# Replacements in a nanobody against a Streptococcus helix-turn-helix protein

The target is a helix-turn-helix domain-containing protein from Streptococcus.

Target sequence: MQDNYTTKGKHLTIDSRRLIERWKKGKSNREIASLLGKDPQTIYTEIKRGTVRKCLGKGRFKEVYSADYAQQSYENNRKRSVKKSRL

Starting nanobody, numbered sequentially along the chain: QVQLVESGGGPVEAGGSLRLSCAASGRTAGLSVMAWFRQAPGKEREFLSVLDWSDDTPSIADSVKGRFTMSRDPAKITVYLQMNGLKPEDTAVYYCAAISLRYDRSSGRRKGNFDWGQGTQVTVSS

Modelled complex:
């Protein structure tokens, strides 16, 4: 069976996303990928999926990675096939 | 391959304190990160804190900031979670996790592997 690819896919759990959330400001994408056992492109794609602009007030914004937002976006993509079956 | 043993859990009264320990043993070469998580019955696992061996300042989850502190023993491969002002909602199994960078023969690079402890129960009574 293809356990290595399946296991690597499961390593981006909410637990892993919480770690990315903490590491993003202090570690490069390559370093995060190494720690999580993933390719750098996987981490780059994940960070883009989970990065949001947060309003700081008075017209100020910053981009932050949100593990909750990233997890929800990931789960929404998985729900596309379920929504098709409802129609 | 890294063995993690949590200790220091048990019953405690609300408002009390506990210090959890997690000792790493086995194949600890390349150990890079240690972290604390917890899981209450019927709830998803919650991140608490993470420490990079290269960094003296751990990162603490907002939900426990000000009450929980993570530290390490520089002479041992051991981390601690100091928990103060404990509340009944802190009742959970507390897990230690570690990431070791290991040579991956198929890629020829070092890659992280997660290891989890079996957990230690913390029960906070009112």
């Amino acid at each position: 069976m293809q356990d290595n690819y399946t296991t690597k896919g499961k390593h981006l759990t909410i637990d892993s996303r919480r770690l990315i959330e903490r590491w993003k400001k202090g570690k490069s994408n390559r370093e995060i990928a190494s720690l999580l056992g993933k390719d750098p492109q996987t981490i780059y794609t994940e960070i883009k999926r989970g990065t949001v602009r947060k309003c700081l007030g008075k017209g100020r914004f910053k981009e932050v990675y949100s593990a909750d937002y990233a997890q929800q976006s990931y789960e929404n993509n998985r729900k596309r096939s379920v929504k098709k079956s409802r129609l | 391959q890294v063995q993690l043993v949590e200790s220091g859990g048990g019953p405690v009264e609300a408002g009390g304190s506990l210090r959890l320990s997690c000792a790493a043993s086995g194949r600890t070469a390349g150990l890079s990160v240690m972290a604390w998580f917890r899981q209450a019955p019927g709830k998803e696992r919650e991140f608490l804190s993470v420490l990079d061996w290269s960094d003296d300042t751990p990162s603490i989850a907002d939900s426990v900031k000000g009450r929980f502190t993570m530290s390490r023993d520089p002479a041992k491969i051991t981390v601690y979670l100091q928990m103060n002002g404990l509340k009944p909602e802190d009742t959970a199994v507390y897990y230690c996790a570690a990431i070791s960078l290991r040579y991956d023969r198929s890629s020829g690079r070092r890659k992280g592997n997660f290891d989890w402890g079996q957990g230690t129960q913390v029960t906070v009574s009112s």

Every structure and outcome below is a computer prediction of the interface, not a laboratory measurement.

## G112F

Binder G112, in CDR3, forms a backbone-to-backbone hydrogen bond with target S34. Replacing it with phenylalanine is predicted to be very harmful. The variant cannot be placed on the target with confidence. Glycine allows close backbone approaches and unusual bends, and a ring probably interferes with one or both. The starting design remains the running best.

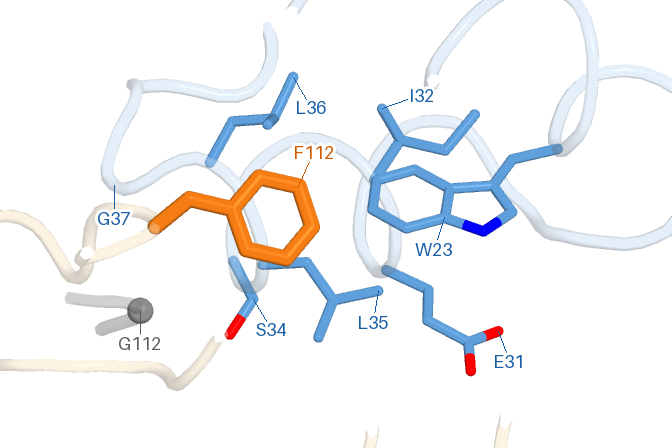
G112F laid onto the earlier pose near target S34, L35 and G37, with the old side chain gray, the new one orange and target residues blue. Throughout, dashed lines are the polar contacts of just the one model drawn; the description keeps to bonds found in a majority of the models.

## S107Y

Elsewhere in CDR3, binder S107 has no consistent contact with the target. Tyrosine here is predicted to be helpful, and the variant becomes the running best. Y107 hydrogen-bonds to the backbone of target A33 and K38 and lies against S34, G37 and K38. Its long, hydroxyl-tipped side chain seems to reach a helix end and loop that serine cannot. The gain comes even though binder R109 now sits near the like charge of target R30.

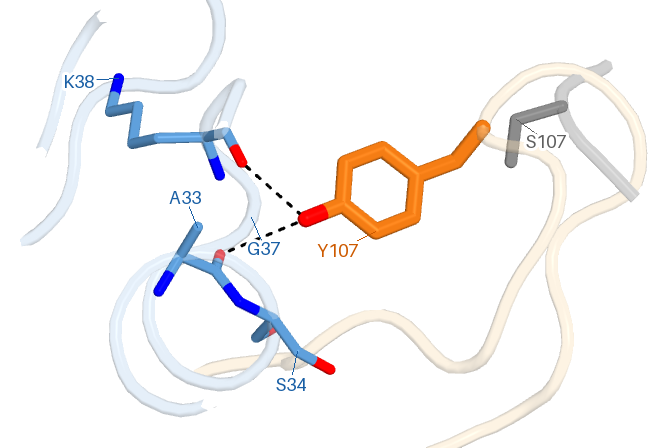
S107Y with target A33, S34, G37 and K38.

## R110Y

Binder R110, also in CDR3, hydrogen-bonds through its backbone to target S34. A change to tyrosine is predicted to be harmful, so arginine stays. The backbone bond survives, and binder F114 gains packing against target Y5 and L36, but binder Y107 stops resting on target S34. Disturbing Y107 may be the cost, though the contacts do not settle this.

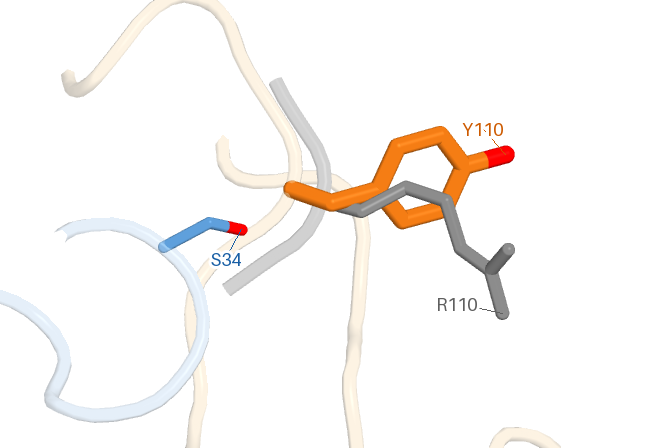
R110Y with target S34.

## K111V

In the running best, CDR3 residue K111 lies against target G37. Valine is predicted to be helpful and is carried forward. V111 only grazes G37, and the whole nanobody shifts. Binder S32 gains a hydrogen bond to the backbone of target L35, binder D52 meets L35, and binder V50 moves from target R22 to W23. Binder I99 leaves target W23 and L35.

The benefit probably comes from this new seating, since valine itself touches so little. A short, branched side chain may let CDR3 settle differently.

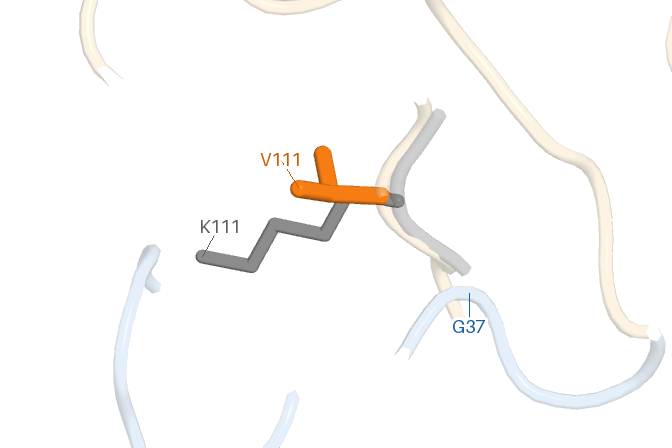
K111V near target G37, with the old binder laid onto the new pose.

## V33I + D52E + D56G

Binder V33, in CDR1, rests against target W23 and L35. In CDR2, D52 forms a salt bridge with target K27 and touches L35, while D56 makes no lasting contact. Together the replacements are predicted to be helpful, and all three enter the running best.

I33 keeps W23 but leaves L35, E52 preserves the aspartate's contacts, and G56 stays clear of the target. Binder S59 gains a hydrogen bond to target R22. Slightly longer side chains at 33 and 52 may fit this pose better, but no single replacement can take the credit.

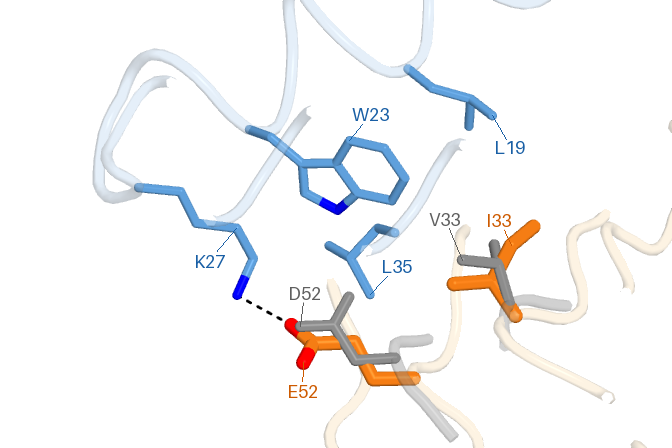
V33I and D52E with target L19, W23, K27 and L35.

## I99M

Binder I99, in CDR3, now sits against target L36. Methionine is predicted to be harmful, and isoleucine is retained. M99 still reaches L36, but the backbone-to-backbone hydrogen bond that binder G112 makes with target G37 in this pose disappears. The stiffer, branched isoleucine may support the loop's shape better than a flexible chain does.

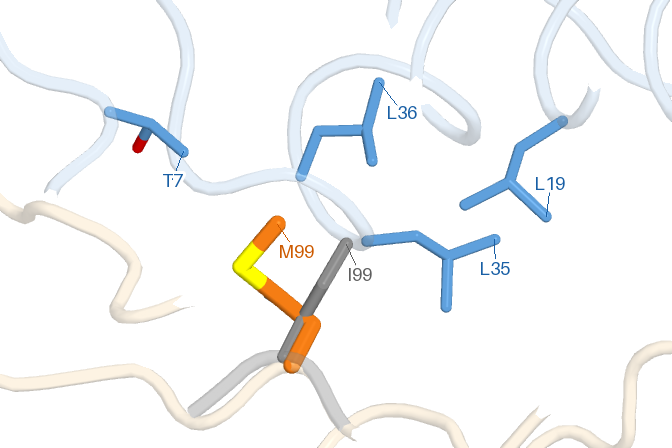
I99M with target T7, L19, L35 and L36.

## Y107F

In the current pose, binder Y107 only brushes target G9. Removing its hydroxyl by changing to phenylalanine is predicted to be harmless, with no real gain, so the running best stands. F107 has no consistent target contact. The hydroxyl appears to matter little now that the nanobody has shifted.

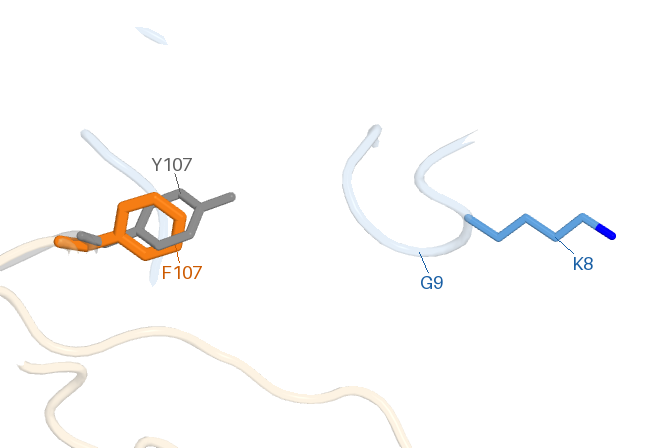
Y107F with target K8 and G9.

## E52D + S59N + Y107K

Binder E52 pairs with target K27 and touches L35. Binder S59, also in CDR2, hydrogen-bonds to and lies against target R22, and Y107 grazes target G9. This combination is predicted to be very harmful and is dropped.

D52 keeps the salt bridge but loses L35, N59 keeps the R22 contacts, and K107 makes no stable contact. The pose shifts: binder S32 loses its bond to target L35, and binder V50 returns from target W23 to R22. This partly reverses the seating gained with V111, which may explain the loss, although the responsible replacement is not isolated.

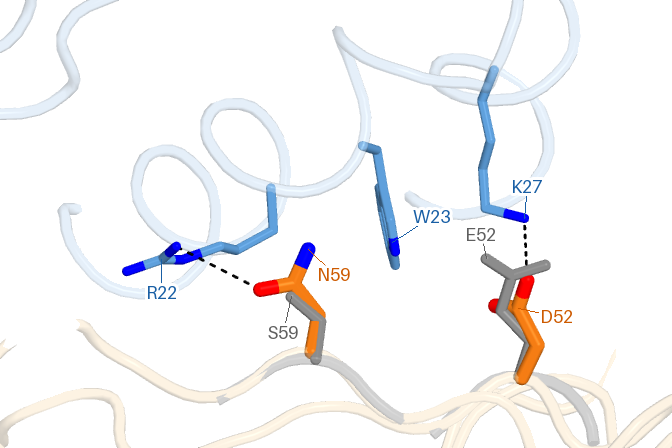
E52D and S59N with target R22, W23 and K27, the old binder laid onto the new pose.

## Y107S

This variant restores the starting serine in place of binder Y107, with its faint touch on target G9. The reversion is predicted to be harmless, leaving the running best unchanged. S107 has no regular contact. Binder R109 gives up its contacts with target G37 and K38 and gains a salt bridge with D39. Tyrosine's earlier advantage seems to belong to the earlier pose, so a replacement's value can change as the design around it changes.

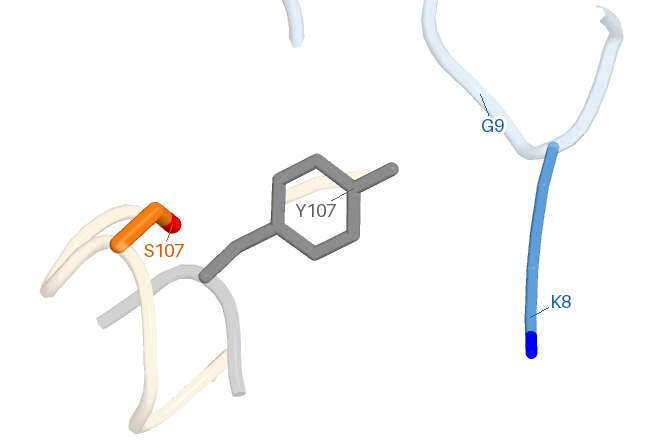
Y107S with target K8 and G9.

## V111L

Binder V111 makes only glancing contact with target G37. Leucine, one carbon larger, is predicted to be very harmful, so valine stays. L111 forms a backbone-to-backbone hydrogen bond with target L35, but the pose moves. Binder G112 loses its bond to target G37, and binder I60 loses its backbone bond to target R22. Since valine outperforms both lysine and leucine, its compact shape probably matters more than hydrophobicity alone.

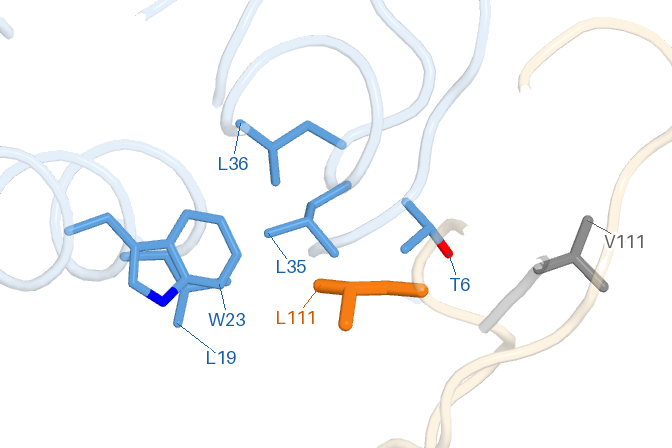
V111L with target W23, L35 and L36, the old binder laid onto the new pose.

## T57S

Binder T57, in CDR2, has no persistent contact with the target. Trimming it to serine is predicted to be harmless, and the running best keeps threonine. S57 also stays clear, and binder R109 loses its packing against target K38 without evident cost. A conservative change away from the interface plausibly has little to disturb.

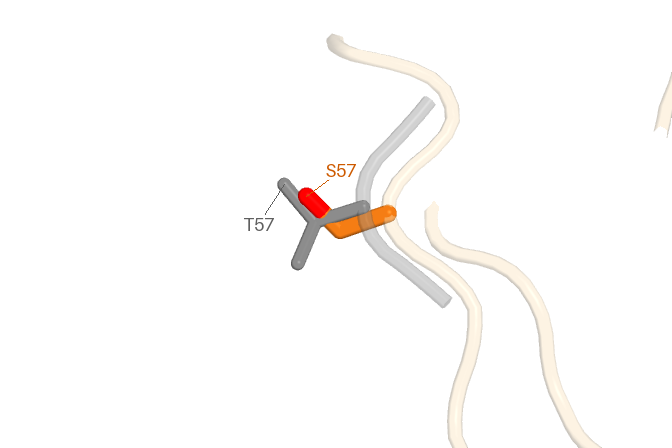
T57S, with no target residue near enough to be drawn.

## S32Y

In CDR1, binder S32 hydrogen-bonds to the backbone of target L35. Tyrosine in its place is predicted to be very harmful and is not kept. No reliable pose emerges. Both residues carry a hydroxyl, but tyrosine holds it much farther out on a rigid ring, which probably does not fit so close to the target's backbone.

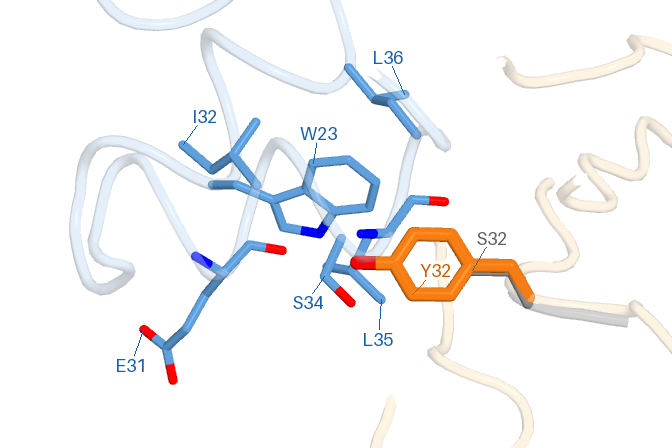
S32Y laid onto the earlier pose, near target W23, S34, L35 and L36.

## L101M

Binder L101, in CDR3, lightly touches the target from S34 through G37. The methionine variant is predicted to be very harmful, and leucine remains. M101 packs more fully against target S34 and L35, but the nanobody shifts. Binder I99 and R110 regain their starting contacts, while binder S32 loses its bond to target L35 and V50 leaves target W23. Better local packing appears to draw the binder toward its earlier, less favorable seating.

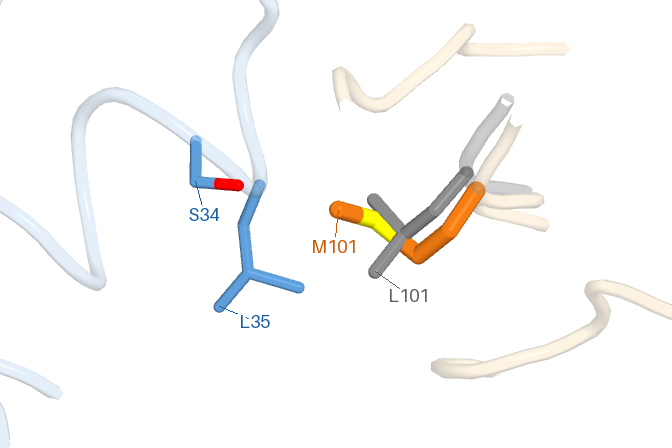
L101M with target S34 and L35, the old binder laid onto the new pose.

## V50D

Binder V50, in CDR2, lies against target L19 and W23. Aspartate here is predicted to be very harmful, so the running best is unchanged. D50 hydrogen-bonds to W23, but the valine's packing is gone and the pose shifts, separating binder S32 and E52 from target L35. Burying a charge beside nonpolar side chains probably costs more than the hydrogen bond repays.

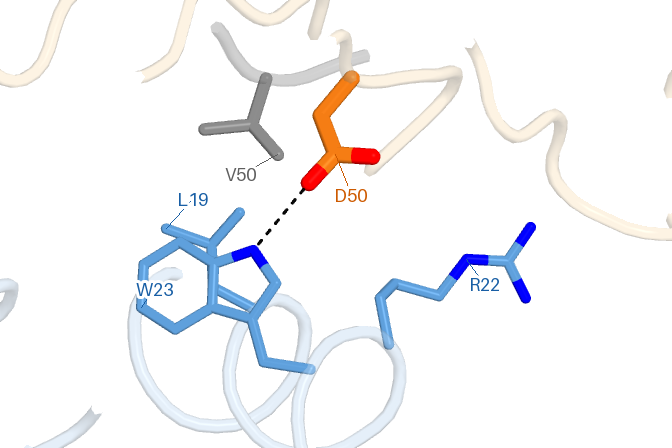
V50D with target L19, R22 and W23.

## I33V + L101R + Y107K

Binder I33 rests on target W23, L101 skims target S34 through G37, and Y107 brushes target G9. As a set, these replacements are predicted to be harmless but offer no gain, and they are not adopted.

V33 touches target W23 and L35. R101 hydrogen-bonds to target S34, including its backbone, and lies against G37, while K107 has no stable contact. Binder R109 loses its hold on target G37 and K38. Gains and losses may cancel. Position 101 can evidently accept a long side chain in this setting, so length alone is unlikely to explain the methionine result.

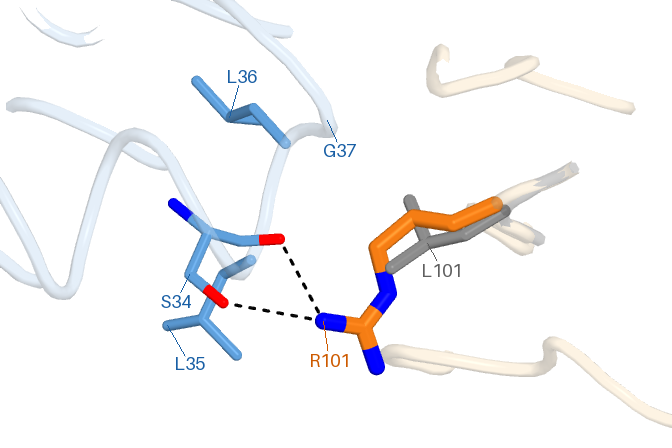
L101R with target S34, L35, L36 and G37.

## F114L

Near the end of CDR3, binder F114 covers target D15 and L19. Shrinking it to leucine is predicted to be harmful, and phenylalanine stays. L114 makes no dependable target contact. Binder F37 gains packing against target L19 and Y107 against target Y5, while binder R109 leaves target K38. Leucine is hydrophobic too, but it seems too small to replace the ring against this helix.

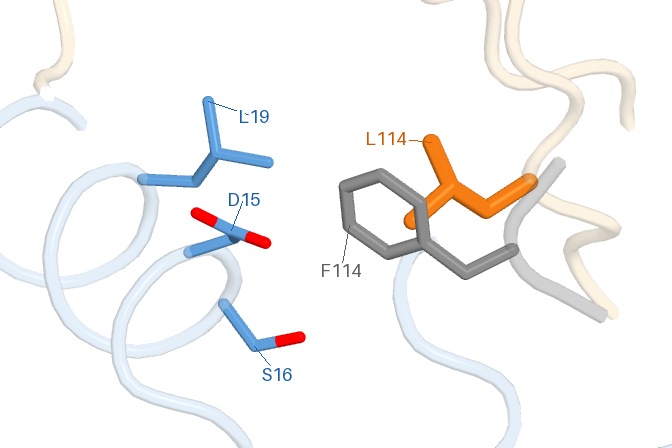
F114L with target D15, S16 and L19.

## S32I + S59Y + Y107W

Binder S32 hydrogen-bonds to the backbone of target L35, S59 bonds to and rests on target R22, and Y107 grazes target G9. The three larger side chains together are predicted to be very harmful and are not carried forward.

I32 and Y59 lie against the same partners without hydrogen-bonding, and W107 packs against target K8 and G9. Binder V50 loses target W23, E52 loses L35, and I60 loses its backbone bond to R22. Trading small hydrogen-bonding residues for bulk probably loosens the fit, though the blame cannot be divided among the replacements.

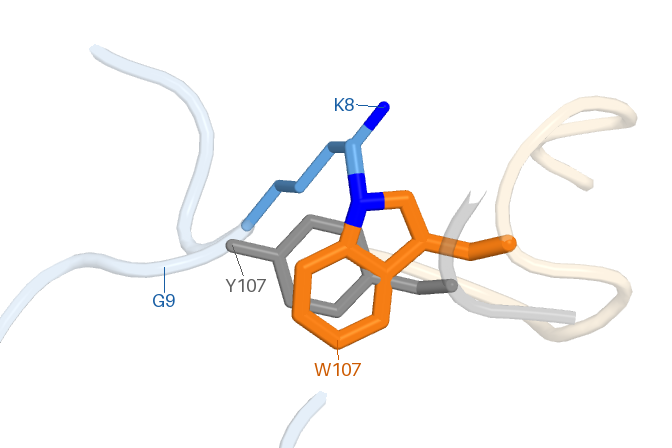
Y107W with target K8 and G9.

## The resulting design

The overall best carries V33I + D52E + D56G + S107Y + K111V. It is predicted to be far better than the starting nanobody, with a confidently modelled interface.

Final sequence: QVQLVESGGGPVEAGGSLRLSCAASGRTAGLSIMAWFRQAPGKEREFLSVLEWSDGTPSIADSVKGRFTMSRDPAKITVYLQMNGLKPEDTAVYYCAAISLRYDRSYGRRVGNFDWGQGTQVTVSS

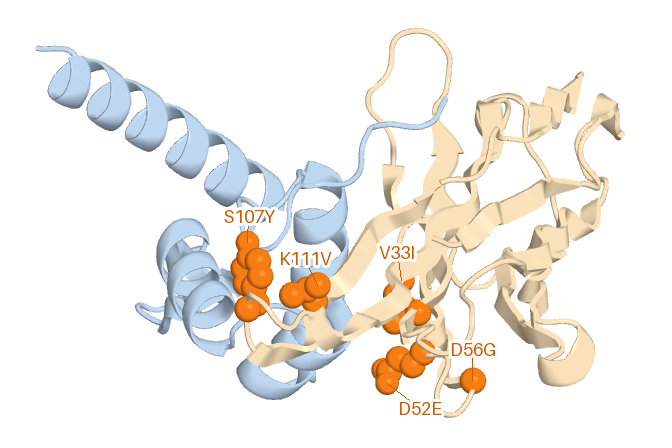
The whole final complex, with the target pale blue, the binder pale orange and side chains that differ from the start as orange spheres.

## What the predictions favor against this target

The predictions favor nonpolar coverage of the target helix running from D15 to W23. Binder F47, V50 and F114 meet target L19, while I33 and V50 meet W23. Position 50 prefers valine to a charge, and 114 prefers its aromatic ring to leucine. Framework residues F37 and W116 also rest on target D15.

Polar partners surround this patch: binder R45 with target D15, E52 with K27, D62 with R22 and K25, and S59 and the I60 backbone with R22. Most of these pairings are not varied alone, so their individual worth is uncertain.

Around target L35 to G37, the predictions favor close backbone contact. That calls for a small hydrogen-bonding serine at binder position 32, glycine at 112, and compact, branched residues at 111 and 99, namely valine and isoleucine. Position 107 is permissive in the final pose, and 57 accepts serine.

The changes to avoid are rings at binder positions 32 and 112, aspartate at 50, methionine at 99 or 101, and leucine at 111 or 114. Tyrosine at 110 is also disfavored, at least in the earlier pose. Above all, a new local contact is a poor predicted bargain when it unseats the rest of the nanobody.